The starting design is a nanobody (VHH) set against TusB, a subunit of a bacterial sulfurtransferase complex, with its framework and all three CDR loops touching the target. All structures and outcomes described here are computed, and reflect how a model rates the interface rather than any measurement of binding.

Target sequence: MLHIVNKSATERSSLESCLRMATKGSAVLLIEDAVYAATNGNAAAAKIQAAAADLKIYALGPDLAARGMAGRVLDGVNVVDYGGFVDLVAEHSNCQSWL

Starting nanobody: QVQLQESGGGLVQAGESLRLSCAASGGTSDIYLEGWFRQAPGKEREFVASIKLSDGSEYAMDFVKGRFTISRDNSKNTLYLQMNSLKPEDTAVYYCAALTRRPGYDGYEIYLYWGQGTQVTVSS

Predicted complex (target, then binder):
């Protein structure tokens, strides 16, 4: 299962709901404003690091760079480019987008 | 449904240029991201470049930076890849891909569409 989250934790609870409901071994891709949760100093960082024990956590590199966060990514988060985004979608039979 | 058709491939000598085209038809208003991928014989498919349609932002991999330019004509729904200074290592089948994003039952639905590919062969 691929979960795609595009809203920051401060705007929506969708990231927290996604992390709680995702089946072990699922992939979570953070895009747009959701990439902030994958950075050092963000309030959601502890939740992301805890979730990485059971989930594969990805963040879209172009969105991190656009927000000045490319050098601040948490350990345990996999940074992917747009090619990695397409590969994740291609590799998963079910994709859920969280609004 | 989105349909993608590549064209512009062929046989060229090292140092020459080609321009690839990818015409999109069907539900093209839902396209979020378009890009080019390539697959050389015996190798895994690899990402080359993309355009995000909402803001026109472009991204290209370092191995083609400065040589390949991605662009899009939105009025024709056509994606381009201008390939300059071609090398034998650029020999591959080039694929156009599109990701769509549209409202669905549980938020947005994401779909991936591929073209059939166009062969590029660069001889030394």
């Amino acid at each position: 299962m691929l979960h795609i989250v595009n809203k920051s934790a401060t705007e929506r609870s969708s990231l927290e709901s996604c992390l709680r409901m995702a089946t072990k071994g699922s992939a979570v891709l953070l895009i747009e404003d959701a990439v902030y949760a994958a950075t050092n100093g963000n309030a959601a960082a502890a939740k992301i690091q805890a979730a990485a024990a059971d989930l594969k956590i990805y963040a879209l590199g172009p969105d991190l760079a656009a927000r000045g966060m490319a050098g601040r990514v948490l350990d345990g988060v996999n940074v992917v480019d747009y090619g990695g985004f397409v590969d994740l979608v291609a590799e998963h039979s079910n994709c859920q987008s969280w609004l | 449904q989105v349909q993608l058709q590549e064209s512009g491939g062929g046989l060229v000598q090292a140092g020459e240029s080609l321009r690839l085209s990818c015409a999109a038809s069907g539900g093209t208003s839902d396209i979020y991201l378009e890009g080019w991928f390539r697959q050389a014989p015996g190798k895994e498919r690899e990402f080359v470049a993309s355009i995000k349609l909402s803001d026109g932002s472009e991204y290209a991999m370092d191995f083609v930076k400065g040589r390949f330019t991605i662009s899009r004509d939105n009025s024709k729904n056509t994606l381009y890849l201008q390939m300059n200074s071609l090398k034998p290592e650029d020999t591959a089948v080039y694929y156009c891909a599109a990701l769509t994003r549209r409202p669905g039952y549980d938020g947005y639905e994401i779909y991936l569409y591929w073209g059939q590919g166009t062969q590029v062969t660069v001889s030394s």

Numbering is sequential along each chain rather than by an antibody scheme. The binder's Leu33, Phe47, Ser50 and Tyr59 gather around target Tyr82, while its Tyr32, Phe37, Leu99, Ile110, Leu112 and Trp114 cover the helical surface that includes target Phe85, Val86 and Val89. CDR3 also reaches the target's C-terminal tail. All substitutions are in the binder, and each step is made on, and compared with, the best design so far.

Step 1 is Y32V, in CDR1, where the tyrosine rests against target Phe85. The modelled interface deteriorates, and the starting design stays. The variant cannot be placed reliably on the target, but valine is probably too short to replace the contact between two aromatic rings.

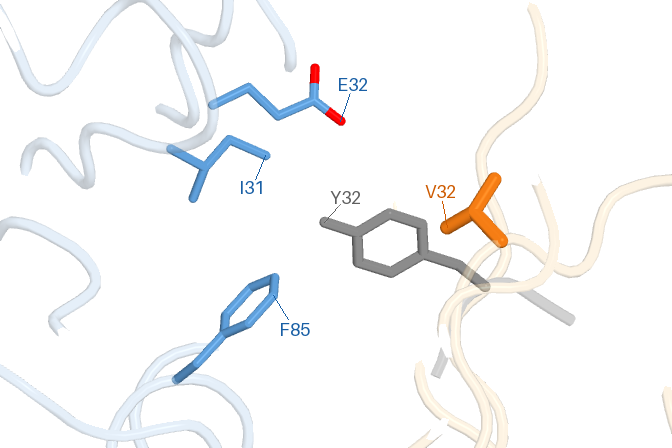
Y32V beside target Ile31, Glu32 and Phe85, with the old side chain gray, the new one orange and target residues blue. Here and below, any dashes link polar atoms that lie close in one sampled model; the description keeps to bonds found in a majority of the models.

Step 2 is R101L+G107E, both in CDR3. Arg101 forms a salt bridge with target Glu32, and Gly107 has no lasting contact. The pair comes out ahead in the prediction and is carried forward. Leu101 only grazes target Ile31, and Glu107 makes no steady contact. The salt bridge is evidently dispensable, and leucine may suit the nonpolar residues nearby, but neither substitution can be credited alone.

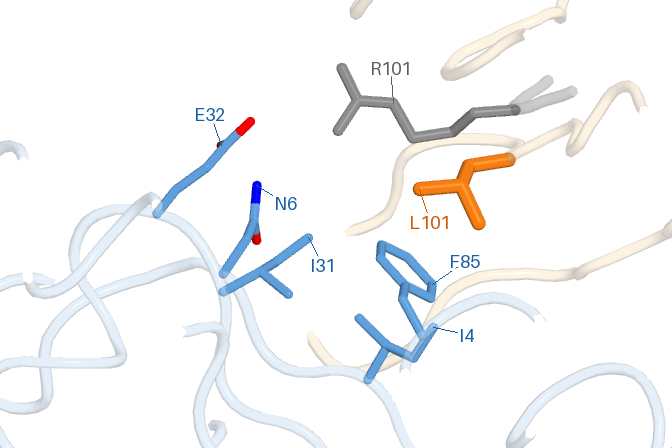
R101L with target Ile4, Asn6, Ile31, Glu32 and Phe85.

Step 3, Y105A, removes a CDR3 ring that has no stable hold on the target. The prediction is essentially unchanged, and tyrosine is retained. Alanine just brushes target Leu99, and the ring seems to contribute little at this stage.

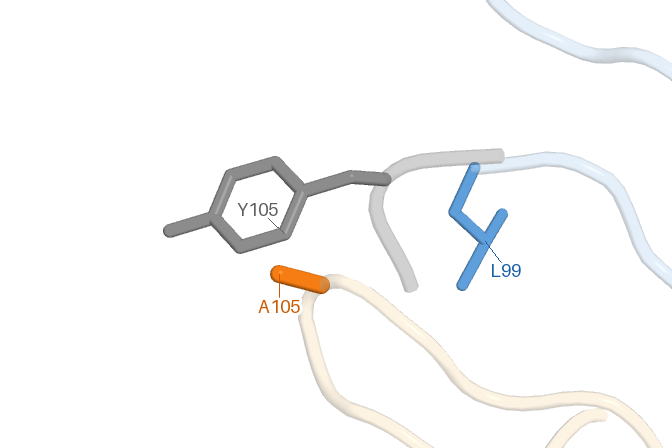
Y105A near target Leu99, with the old binder laid onto the new pose.

Step 4 is D106G. The backbone of this CDR3 aspartate hydrogen-bonds to target Gln96 in the starting design, but the residue now has no steady contact. The modelled interface improves, and the substitution is kept. Gly106 only lightly touches Gln96, so the gain may come from a backbone that is freer to settle along the target's tail, or from removing an unpaired charge.

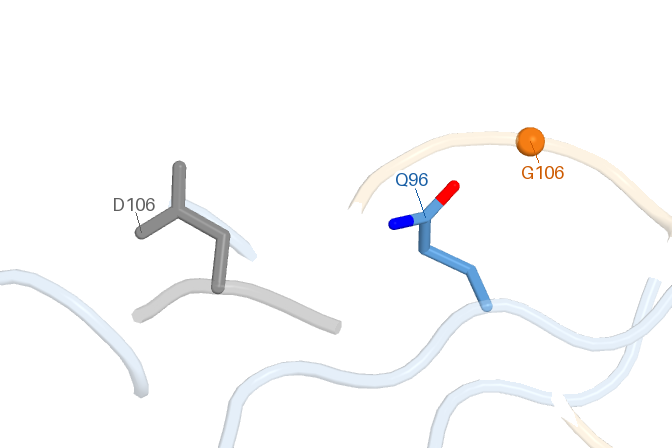
D106G near target Gln96, with the old binder laid onto the new pose.

Step 5, Y59W+L112F, enlarges two interface residues. Tyr59 in CDR2 lies against target Pro62, Asp81 and Tyr82, and Leu112 in CDR3 against target Val86 and Ala90. The variant is far inferior by the score and is dropped. No trustworthy pose emerges. Either larger side chain might crowd a site that is already filled, and their effects cannot be separated.

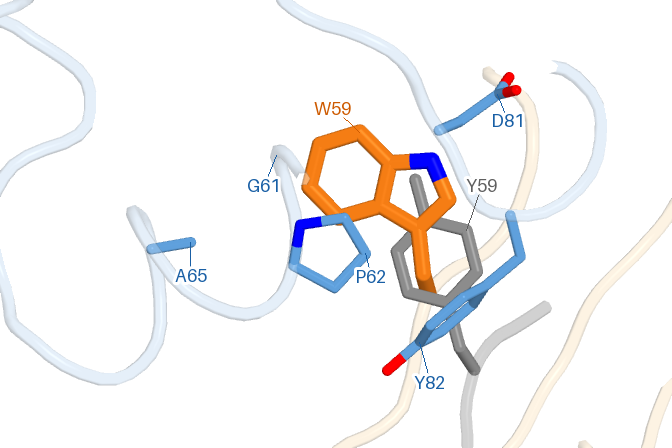
Y59W with target Gly61, Pro62, Ala65, Asp81 and Tyr82.

Step 6 is L101D+R102Y, in CDR3. Leu101 by now leans on target Leu99, and Arg102 skims target Ser97. This pair is expected to hurt badly and is discarded. Asp101 stays against Leu99 and hydrogen-bonds to Ser97, while Tyr102 finds no steady partner. Binder Tyr32 and Tyr108 gain contacts, but binder Ile110 leaves target Cys95. Placing a carboxylate in largely nonpolar surroundings may cost more than the new bonds return, although the change at 102 could also be responsible.

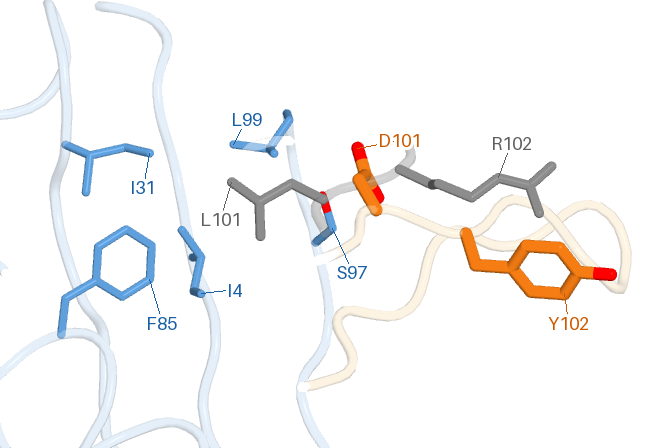
L101D+R102Y with target Ile4, Ile31, Phe85, Ser97 and Leu99.

Step 7, Y59A, strips away the ring that meets target Pro62, Asp81 and Tyr82. The design falls behind in the prediction, so Tyr59 stays. Alanine keeps only a faint touch on Tyr82. Binder Lys52 and Leu112 pick up packing, while binder Tyr32 loses a hydrogen bond to target Glu32 and Ile110 again parts from target Cys95. The likeliest cause is the loss of the ring's broad contact.

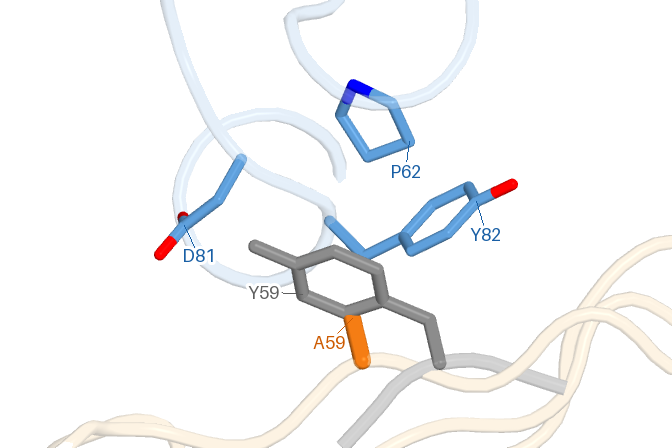
Y59A with target Pro62, Asp81 and Tyr82.

Step 8 is L33K+R102N. Leu33 in CDR1 sits against target Tyr82, and Arg102 has only its marginal contact with target Ser97. The modelled interface deteriorates sharply, and neither substitution is kept. The binder's placement becomes uncertain. A charged lysine is plausibly a poor replacement for leucine against an aromatic ring, but Arg102 is replaced both here and in step 6, so its loss may matter too.

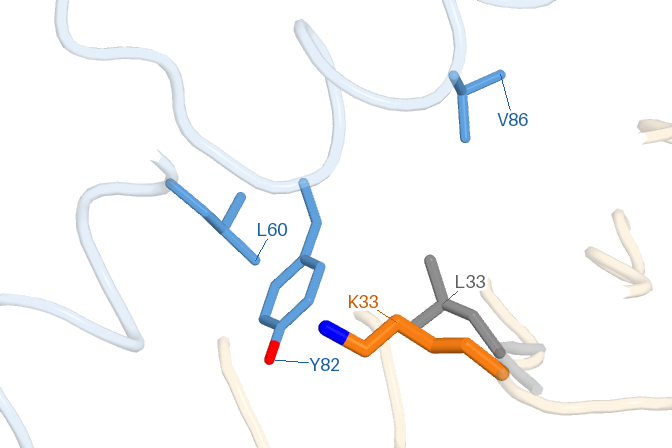
L33K with target Leu60, Tyr82 and Val86, the variant laid onto the earlier design's pose.

Step 9, K52L, replaces a CDR2 lysine that is salt-bridged to target Asp63. The two designs are about level by the score, and lysine remains. Leu52 packs against target Tyr82 and binder Leu112 gains target Val89, while binder Tyr32 loses its bond to target Glu32 and binder Phe47 slips off Tyr82. The nonpolar contacts gained appear roughly to offset what is given up.

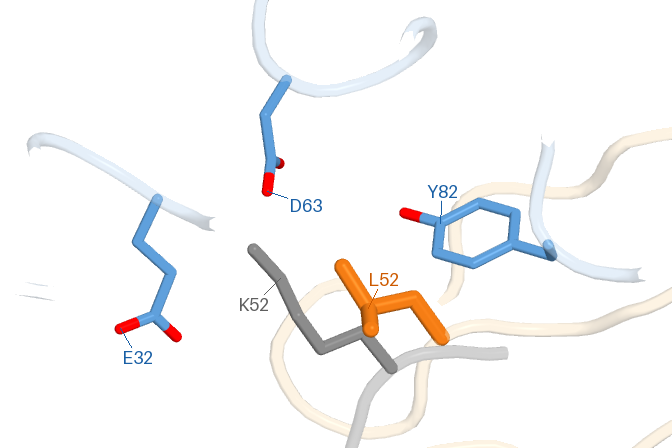
K52L with target Glu32, Asp63 and Tyr82.

Step 10 is Y108E. This CDR3 tyrosine begins against target Leu99 but no longer has a consistent contact. The substitution is expected to help and is adopted. Glu108 lies against target Ser97, and a flexible polar side chain may fit this edge better than an unengaged ring. No salt bridge appears that would explain the gain by charge.

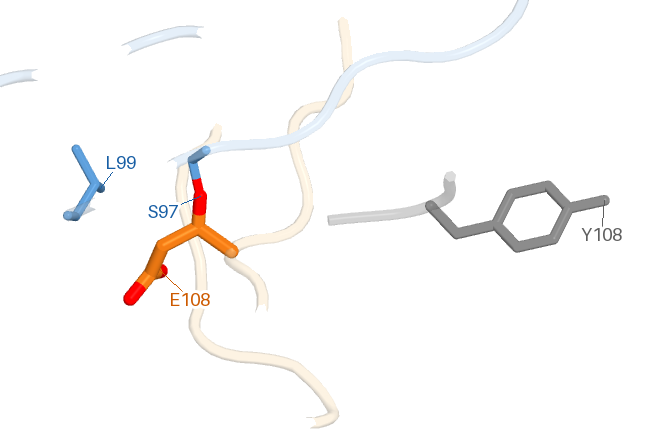
Y108E with target Ser97 and Leu99, the old binder laid onto the new pose.

Step 11 is K52L+T100V. Lys52 now forms salt bridges with both Glu32 and Asp63 of the target, and Thr100 in CDR3 has no steady contact. The combination is superior by the score and becomes the best design so far. Leu52 only grazes target Tyr82, and Val100 still has no partner. Elsewhere, binder Leu101 gains target Phe85, and binder Gly104 and Gly106 form backbone-to-backbone hydrogen bonds with target Leu99 and Ser97, respectively. Binder Tyr32 lets go of target Glu32, and Ile110 of target Gln96.

The new bonds suggest that CDR3 now pairs with the target's tail much as one strand pairs with another. Valine may encourage that extended shape, and K52L alone made little difference earlier. However, the background has changed since then and T100V is not tested alone, so the credit is uncertain.

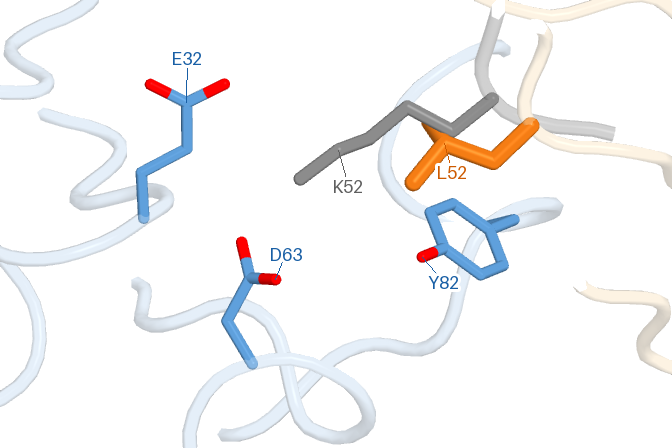
K52L with target Glu32, Asp63 and Tyr82.

Step 12 applies Y59A to this newer background, where the ring still touches target Pro62, Asp81 and Tyr82. The variant is inferior by the score and is set aside. Ala59 packs against Tyr82 alone, and binder Phe47 loses its contact with that residue. Together with step 7, this suggests that the ring covers a surface that a methyl group cannot.

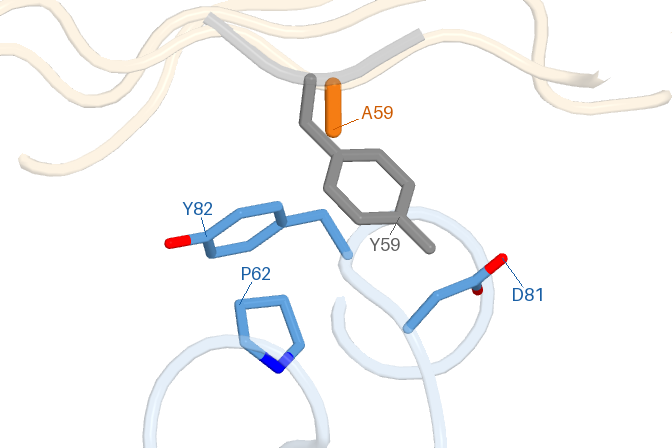
Y59A in the newer background, with target Pro62, Asp81 and Tyr82.

Step 13 is G104F, at a CDR3 glycine whose backbone hydrogen-bonds to target Ser97 and Leu99. It comes out far behind in the prediction, and glycine is retained. Phe104 packs against target Gln96 but makes neither bond. Binder Arg102 gains a backbone bond to Ser97, yet Gly106 loses its own, binder Tyr105 leaves target Trp98, and binder Glu109 leaves Ser97. The pairing probably needs a close approach or a backbone shape that glycine allows and phenylalanine does not.

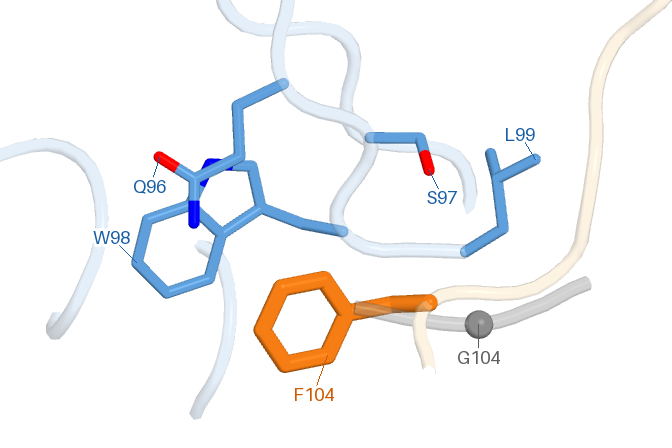
G104F with target Gln96, Ser97, Trp98 and Leu99.

Step 14, L53W, alters a CDR2 residue with no regular target contact. The modelled interface holds steady, and leucine stays. Tryptophan makes no contact either, so its added bulk presumably has nothing to act on.

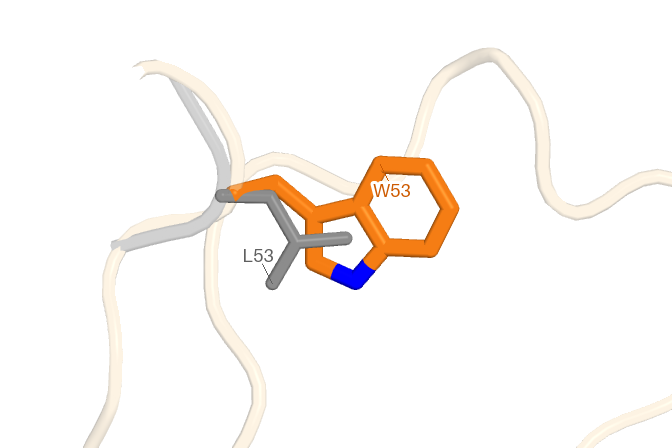
L53W, with no target residue close enough to be drawn.

Step 15 is E58T, at another CDR2 position that does not engage the target. It is expected neither to help nor to hurt, and is not adopted. Threonine is likewise out of contact, and the charge here appears to matter little.

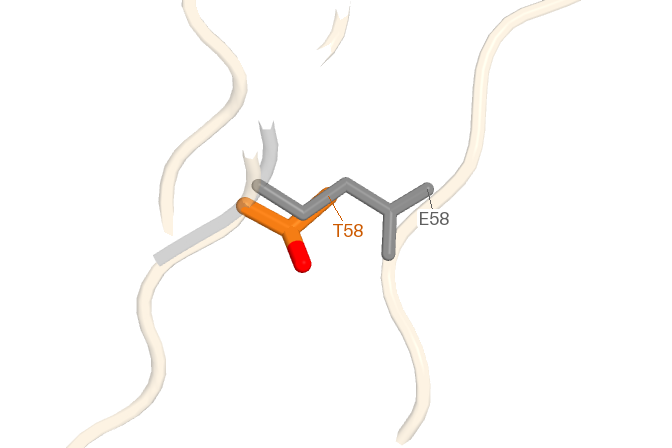
E58T, with no target residue near enough to show.

Step 16, Y111K, changes a CDR3 tyrosine that lacks a steady contact. The modelled interface improves, and the substitution is carried forward. Lys111 does not engage the target either. Binder Leu52 settles against target Tyr82 and binder Glu109 leaves target Ser97, but these shifts do not clearly explain the gain.

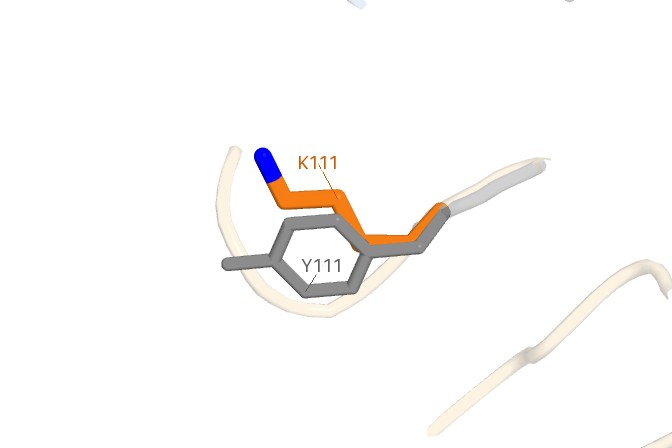
Y111K, with no target residue within drawing range.

Step 17 is L52A, which shortens the side chain now resting on target Tyr82. The design comes out behind in the prediction, and leucine is kept. Alanine hardly reaches the ring. Since lysine and leucine perform alike in step 9, this position seems to need enough length to reach a partner, whether charged or nonpolar.

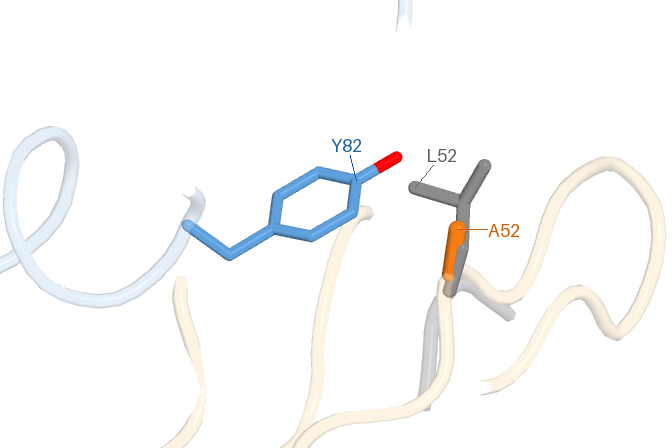
L52A beside target Tyr82.

The best design overall is that of step 16, carrying K52L+T100V+R101L+D106G+G107E+Y108E+Y111K. It is far superior to the starting design by the score, and its interface is predicted with confidence.

Final nanobody: QVQLQESGGGLVQAGESLRLSCAASGGTSDIYLEGWFRQAPGKEREFVASILLSDGSEYAMDFVKGRFTISRDNSKNTLYLQMNSLKPEDTAVYYCAALVLRPGYGEEEIKLYWGQGTQVTVSS

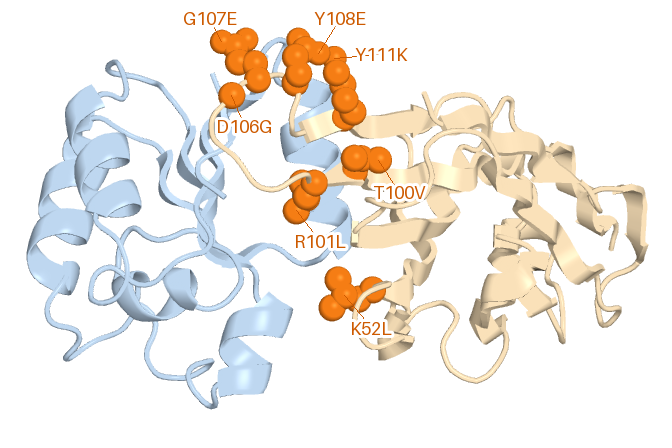
The whole final complex, with the target pale blue, the binder pale orange and side chains that differ from the start as orange spheres.

The predictions favor a binder that combines nonpolar packing with backbone pairing. Target Tyr82 is best surrounded by aromatic and aliphatic side chains, here Leu33, Phe47, Leu52 and Tyr59. Target Phe85 is met by binder Tyr32, Leu99 and Leu101, and the patch around target Val86 and Val89 by binder Phe37, Leu99, Ile110, Leu112 and Trp114, although many of these are not tested individually. Along the target's tail, from Asn94 to Leu99, the favored CDR3 has glycines at 104 and 106 making backbone hydrogen bonds, with Tyr105 and Glu107 packed alongside. Salt bridges to target Glu32 and Asp63 appear optional.

The predictions argue against shortening binder Tyr32, Leu52 or Tyr59, and against a bulky residue at 104. Less certainly, because the evidence comes from paired substitutions, they disfavor charge at 33, an acid at 101, replacing Arg102, and enlarging 59 and 112 together.